Interviewer: What surface of the target does this binder cover?

Designer: The acidic end of a helix, the loop after it and the start of the next strand, plus parts of neighbouring loops. All structures and outcomes here are computed, not measured: changes in binding reflect how a structure prediction model rates each variant's interface.

Interviewer: The target is a STAS domain-containing protein from an unclassified Actinomycetospora: MTAPGDSAPSETSDGLRVTRSWESDRLVLVLRGDLDMDTLAIAQQEVTAAEGQAPPVLVLDLSQLAFVDSSGVRLVLLAQQEADDTSRRFAVRLGHGSTRRLFDMLGITARLEVLDDGEVSSP

The starting binder is a nanobody, numbered sequentially: QVQLVESGGGLVQAGGSLRLSCAASGFTVSKSNMAWYRQAPGKEREWVAAINARLGITKYADSVKGRFTISRDNAKNTVYLQMNSLKPEDTAVYYCYVRRKGSYWGQGTQVTVSA

In silico complex, binder last:
């Protein structure tokens, strides 16, 4: 049996990778890499597809992003608005790095449901 | 105390129509984002339609788009689901839903569509 000769990353330093998985009744999108103007279209496409499945709970896991800017923050706020408008639950994982600090600095963390690592409880 | 009471379900032939009502108490319907969900036997509960508070914008699951209409009557504090061109696949218990500080469901009303 021959394993593949190399395992190149599926993303570049200026790219974005989104993986989707179901955790019980939650649809979780994990975003890795950079979430900015250059990658926004990819992220929006994945979020829109997830919203189209009408999950009772949508989770955006941003804790593994290397970078996020104001366009990425706007994408998250629009996802929250869509969940509110459709009476579905939306939550985020922010982690403990620069993504968290940006959301805190902009004063928007309190407007979001923020999950701790491994936490699945709802209010 | 938040309470949601659905009514208007019943047995109807395919192609027929029903109007479901969700009478709400303990909050103001016009200031809340409201939804209908349904659950068929042996299946997970699925989202059907929603109406938002701010602009009254409505959204629908693809399976019901063009056949179902969600609306509200603010004076009666009530949300409706008008269901036209019903199909056997629409057979389910229909639930009214609101999320405030927690999730609140009605007791459900049965809709049965015969071939």
């Amino acid at each position: 049996m021959t394993a593949p000769g190399d395992s190149a990353p599926s993303e570049t330093s200026d790219g974005l990778r989104v993986t989707r998985s179901w955790e019980s009744d939650r649809l979780v999108l994990v975003l890795r890499g950079d979430l900015d103007m250059d990658t926004l279209a990819i992220a929006q496409q994945e979020v829109t597809a997830a919203e189209g499945q009408a999950p009772p709970v949508l989770v955006l896991d941003l804790s593994q992003l290397a970078f996020v800017d104001s366009s990425g923050v706007r994408l998250v706020l629009l996802a929250q608005q869509e969940a509110d408008d459709t009476s579905r639950r939306f939550a985020v994982r922010l982690g403990h790095g620069s993504t968290r600090r940006l959301f805190d600095m902009l004063g928007i963390t309190a407007r979001l449901e923020v999950l701790d690592d491994g936490e699945v409880s709802s209010p | 105390q938040v309470q949601l009471v659905e009514s208007g379900g019943g047995l109807v032939q395919a192609g027929g129509s029903l109007r479901l009502s969700c009478a709400a108490s303990g909050f103001t319907v016009s200031k809340s984002n409201m939804a209908w969900y349904r659950q068929a036997p042996g299946k997970e509960r699925e989202w059907v339609a929603a109406i938002n508070a701010r602009l009254g914008i409505t959204k629908y699951a693809d399976s019901v788009k063009g056949r179902f209409t969600i609306s509200r009557d603010n004076a009666k504090n009530t949300v409706y689901l008008q269901m036209n061109s019903l199909k056997p696949e629409d057979t389910a218990v229909y639930y009214c839903y609101v999320r405030r500080k927690g999730s609140y469901w009605g007791q459900g009303t049965q809709v049965t569509v015969s071939a």

How do they meet?

Designer: The binder's Asn33, Met34 and Tyr37 hydrogen bond to the target's Ser87, while its Trp47 and Ala50 rest on Thr86. Its Lys59 forms a salt bridge with Glu82. Each trial is compared with the best design so far, the reference.

Interviewer: In A35V+I51H, the binder's Ala35 grazes the target's Thr86 and Ser87, and its Ile51 has no steady contact. Is the variant predicted to bind more strongly?

Designer: No, far more weakly, and the model cannot place it reliably. Valine may crowd the target's loop, or histidine may disturb the binder's fold.

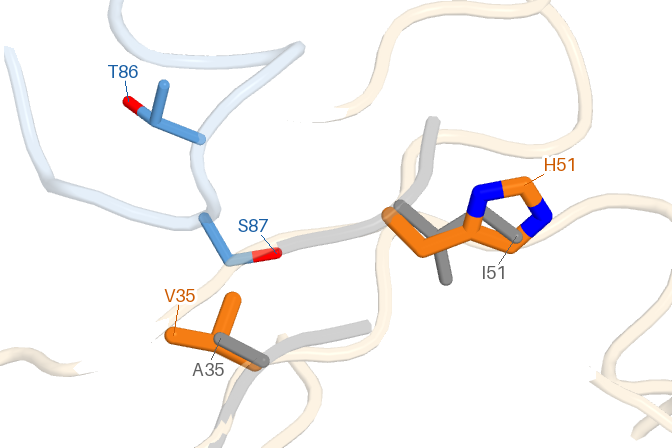
A35V+I51H near the target's Thr86 and Ser87, with old side chains gray, new ones orange and target residues blue. Each close-up shows one of several predicted models, with close polar atoms joined by dashes; the text counts only contacts that most of the models share.

Interviewer: Evaluate K101S, which replaces a CDR3 lysine that makes no lasting contact.

Designer: It probably underperforms the reference by a wide margin, with no dependable pose. The contacts don't explain why.

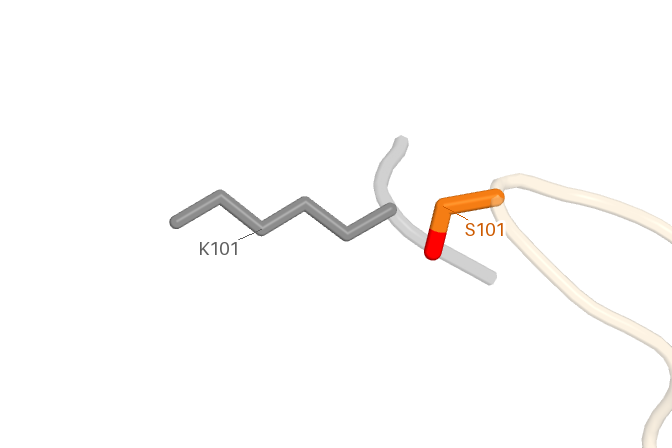
K101S, with no target residue close enough to draw.

Interviewer: The binder's Arg99 pairs with the target's Glu113 but sits near its Arg89. Say we engineer in R99P. Gain, loss or no real change?

Designer: A predicted gain, so it enters the reference. Pro99 packs against the target's Ser87, Arg88 and Arg89, and the pose shifts. The binder's Tyr37 trades its backbone partner Ser87 for Ala54, and Ala50 now packs on Ser87. So does Asn33, giving up a hydrogen bond there and its packing on Asp84. Removing charge repulsion and stiffening CDR3 plausibly outweigh the lost salt bridge.

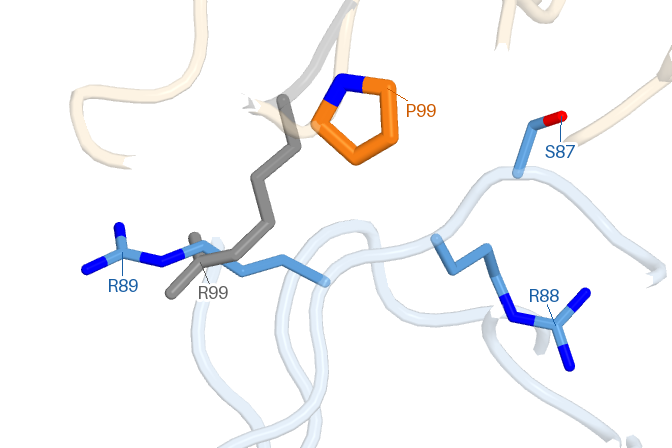
R99P beside the target's Ser87, Arg88 and Arg89.

Interviewer: Keep, cut or indifferent on N33Y+G102W? The binder's Asn33 hydrogen bonds to the target's Asp84 and touches Ser87, while Gly102 brushes Arg89.

Designer: Cut; predicted binding worsens sharply and no clear pose emerges. Both swaps add bulky rings, and one removes a hydrogen-bonding amide. Either could be responsible.

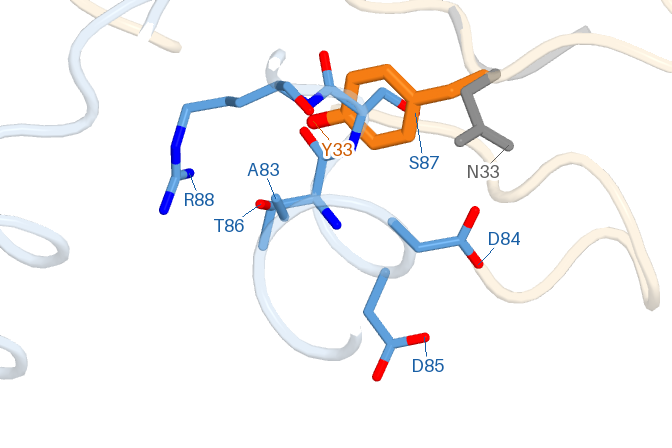
N33Y with the target's Ala83 through Arg88.

Interviewer: Verdict on P99S, replacing the proline that lies against the target's Ser87 to Arg89?

Designer: Strongly detrimental in the prediction, with the docking left uncertain. Serine also avoids the charge repulsion, so proline's shape or rigidity seems to matter too.

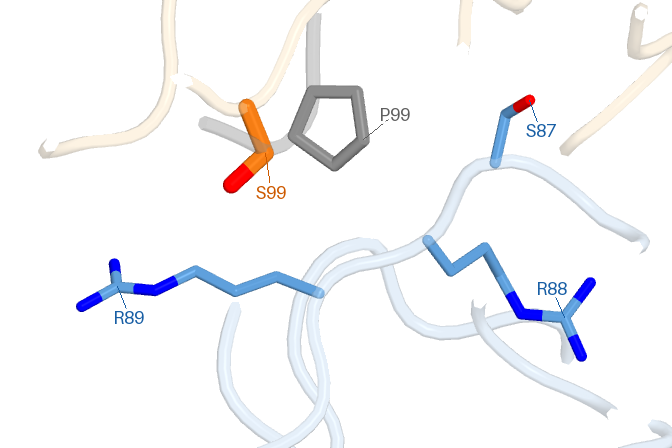
P99S next to the target's Ser87, Arg88 and Arg89.

Interviewer: What is the expected outcome of I51A+Y97L? The binder's Ile51 now hydrogen bonds through its backbone to the target's Ser87. Its Tyr97 packs on Pro56 and bonds to that residue's backbone.

Designer: Probably much diminished binding, without a settled pose. Leucine cannot supply tyrosine's hydroxyl. Alanine keeps its backbone groups but might loosen the binder's core, so I can't blame just one swap.

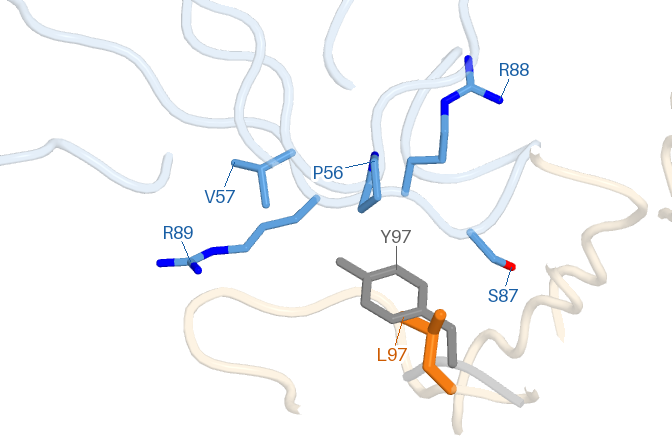
Y97L near the target's Pro56, Val57 and Ser87 through Arg89.

Interviewer: A35Y puts a ring where the binder's alanine only skims the target's Thr86 and Ser87. Is it a stronger binder in the model?

Designer: No, a far weaker one, with no convincing placement. That light contact probably marks a tight space, too small for tyrosine.

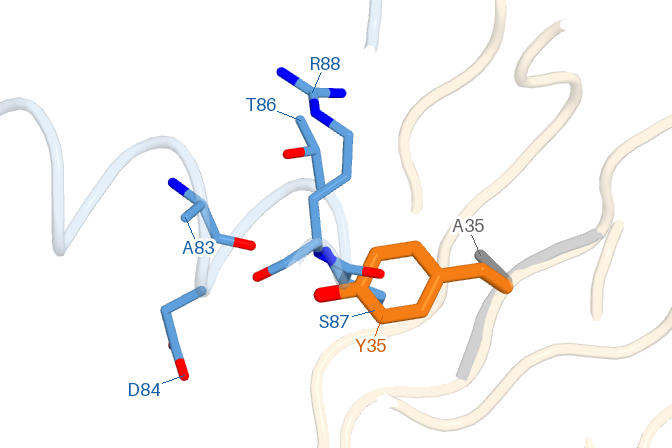
A35Y among the target's Ala83, Asp84, Thr86, Ser87 and Arg88.

Interviewer: Evaluate P99N, at the proline touching the target's Ser87 to Arg89.

Designer: It probably falls far below the reference, and the pose becomes unreliable. Asparagine offers hydrogen bonds, but these apparently can't replace the ring's packing and restraint.

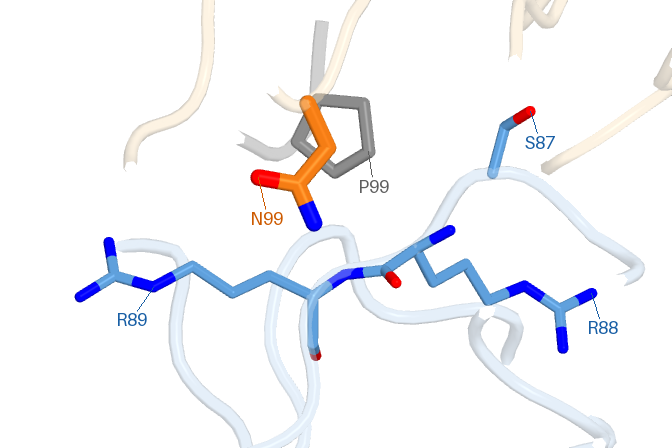
P99N alongside the target's Ser87, Arg88 and Arg89.

Interviewer: Say we make A35H+P99E, changing that proline and the alanine beside the target's Thr86 and Ser87. Gain, loss or no real change?

Designer: A large predicted loss, with no well-defined complex. Glutamate might seem a natural partner for the target's Arg89, but it removes the proline, while histidine may crowd position 35. Their effects can't be separated.

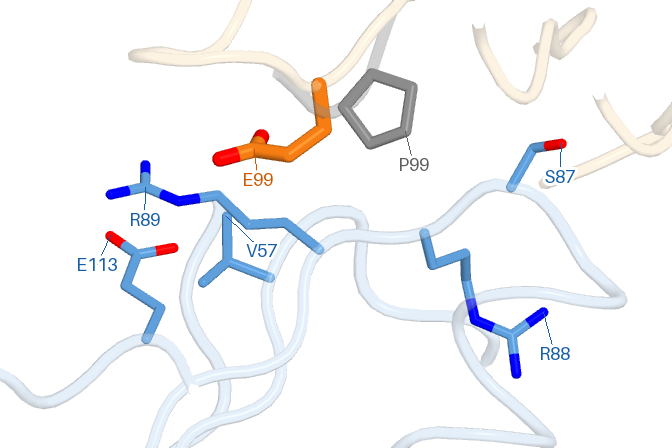
P99E near the target's Val57, Ser87 through Arg89, and Glu113.

Interviewer: The binder's Asn52 hydrogen bonds to the target's Asp85. Your call on N52K?

Designer: Keep; predicted binding improves, and the reference now carries R99P+N52K. Lys52 packs against both Asp84 and Asp85 and forms salt bridges with them. A long, positive side chain likely suits this acidic helix end better than a short, neutral one.

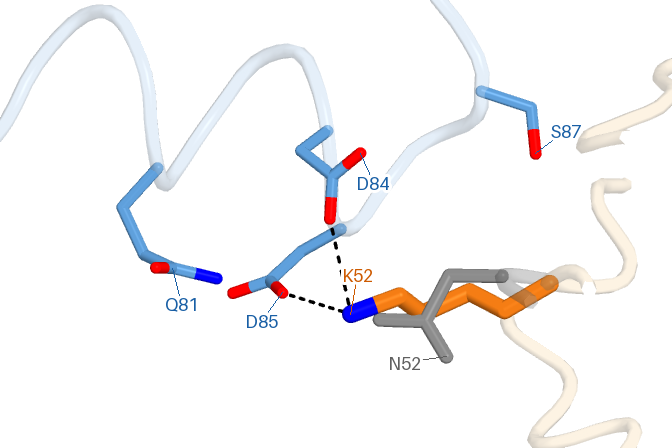
N52K with the target's Gln81, Asp84, Asp85 and Ser87.

Interviewer: Verdict on R100T, where the binder's arginine just reaches the target's Arg89?

Designer: Neutral in the prediction, so the reference stays. Thr100 makes no steady contact, which suggests the arginine contributes little either way.

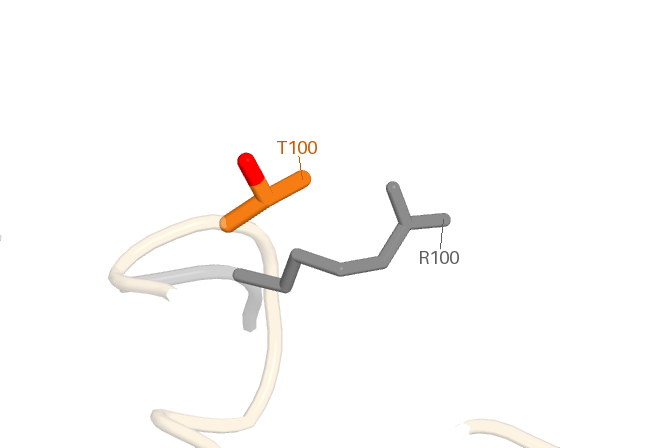
R100T, with no target residue near enough to show.

Interviewer: What do you expect from P99R+G102D? The binder's Pro99 rests on the target's Ser87 to Arg89, and Gly102 lightly meets Arg89.

Designer: Probably greatly diminished binding, and the model finds no firm arrangement. Restoring arginine may bring back the repulsion. But the starting design does dock with Arg99, so aspartate may add harm by replacing a flexible glycine.

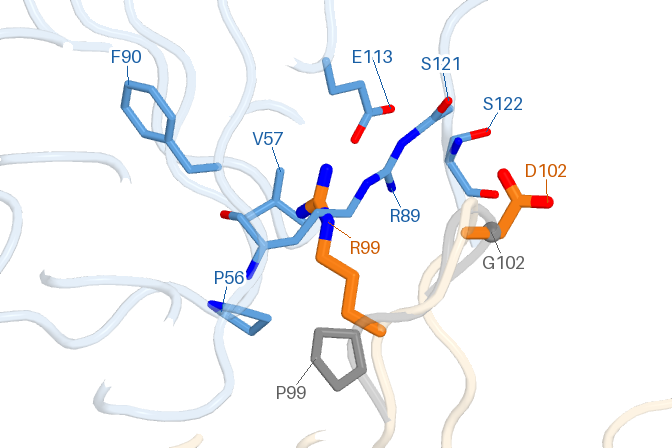
P99R+G102D amid target residues including Pro56, Val57, Arg89 and Glu113.

Interviewer: K31T+P99L changes a binder lysine with no steady contact and the proline against the target's Ser87 to Arg89. Is it predicted to be stronger?

Designer: No, much weaker, with its position unresolved. Leucine is nonpolar but doesn't restrain the backbone as proline does. That could explain it, though K31T may contribute.

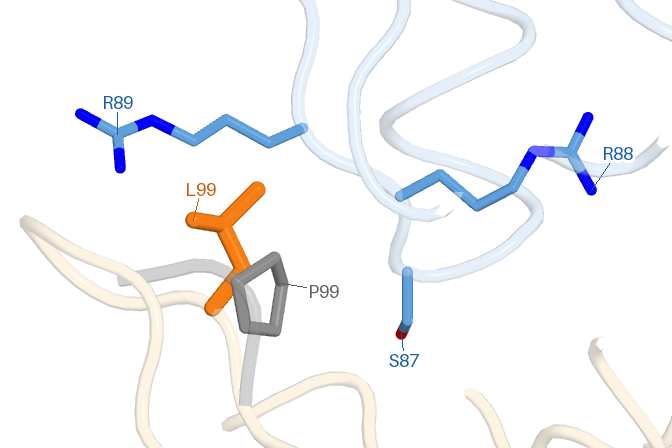
P99L by the target's Ser87, Arg88 and Arg89.

Interviewer: Evaluate K52R+P99W. The binder's Lys52 bridges the target's Asp84 and Asp85, and Pro99 packs along Ser87 to Arg89.

Designer: It probably trails the reference badly, lacking a credible pose. Arginine preserves the charge, so I suspect the bulky tryptophan, but this pair can't show whether Arg52 is tolerated.

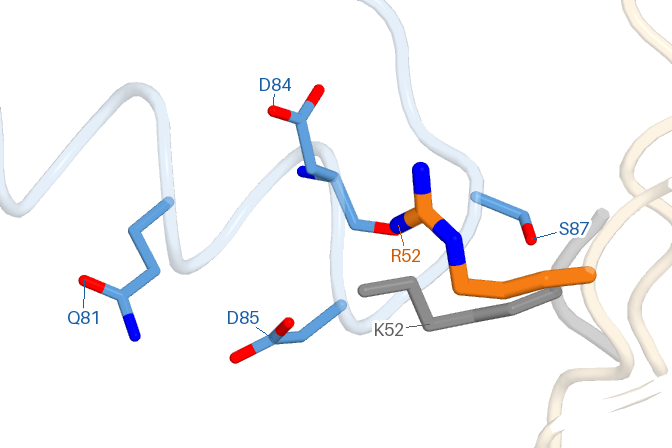
K52R near the target's Gln81, Asp84, Asp85 and Ser87.

Interviewer: Say we introduce I57S+R100T. The binder's Ile57 has no regular contact, and Arg100 grazes the target's Arg89. Gain, loss or no real change?

Designer: A predicted gain, and both swaps join the reference. Ser57 still has no steady partner and Thr100 only brushes Arg89, but the backbone of the binder's Lys101 gains a hydrogen bond to Arg89. R100T alone is neutral, which points to I57S or the combination, perhaps acting indirectly on how the loops sit.

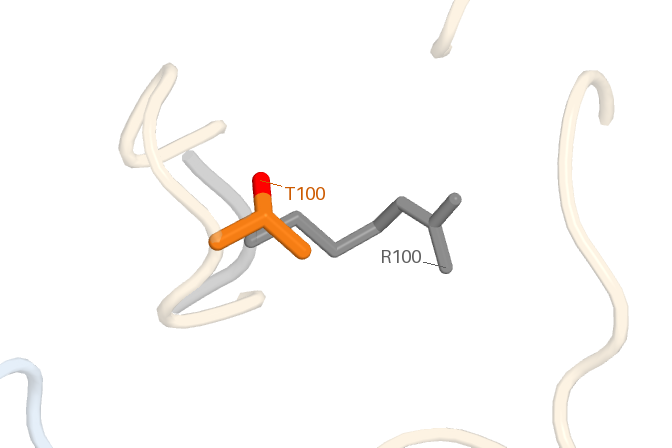
R100T, with no target residue within drawing range.

Interviewer: Keep, cut or indifferent on P99N+S103G? The binder's Pro99 contacts the target's Ser87 to Arg89, and Ser103 hydrogen bonds to Arg89.

Designer: Cut; predicted binding drops steeply, and no trustworthy pose remains. P99N alone does that to an earlier reference, so the cost of losing serine's hydroxyl is unclear.

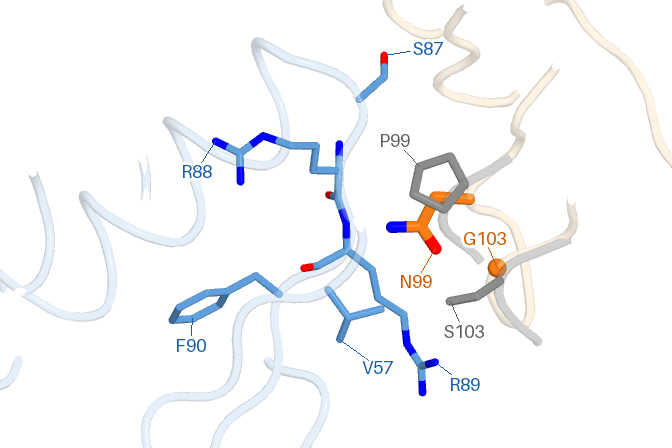
P99N+S103G near the target's Val57 and Ser87 through Phe90.

Interviewer: Which design comes out best overall?

Designer: The one carrying N52K+I57S+R99P+R100T: QVQLVESGGGLVQAGGSLRLSCAASGFTVSKSNMAWYRQAPGKEREWVAAIKARLGSTKYADSVKGRFTISRDNAKNTVYLQMNSLKPEDTAVYYCYVPTKGSYWGQGTQVTVSA

It is predicted to bind far better than the start, though confidence in its interface is only moderate.

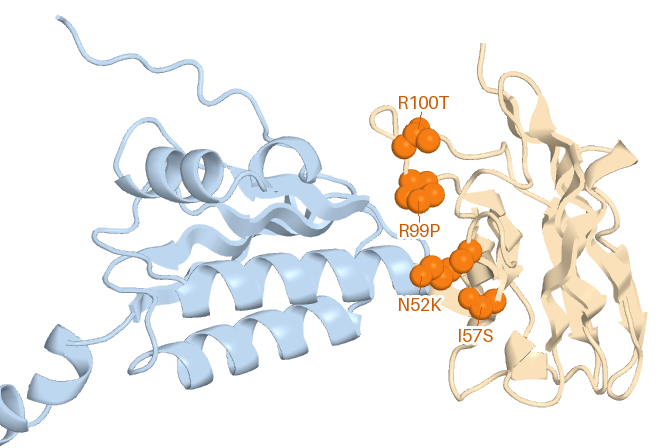
The final complex, target pale blue and binder pale orange, with side chains that differ from the start as orange spheres.

Interviewer: What does this target want from a binder?

Designer: The predictions favor a positive side chain at binder position 52, facing the target's Asp84 and Asp85, and proline at 99, against Ser87 to Arg89. Around these, Asn33 bonds to Asp84, the backbones of Met34 and Ile51 hold Ser87, and Lys101 and Ser103 bond to Arg89. The binder's aromatics cover the rest: Trp47 on Ala54, Thr86 and Arg88, and Tyr37, Tyr97 and Trp105 on Pro56. Its Arg45 and Trp105 also engage Asp25, though those contacts go untested.

The predictions also favor keeping position 35 small, retaining Lys101, and pairing Ser57 with Thr100. They argue against replacing Pro99 and, less certainly because those swaps come in pairs, against bulky rings at 33 or 102 and losing the tyrosine at 97.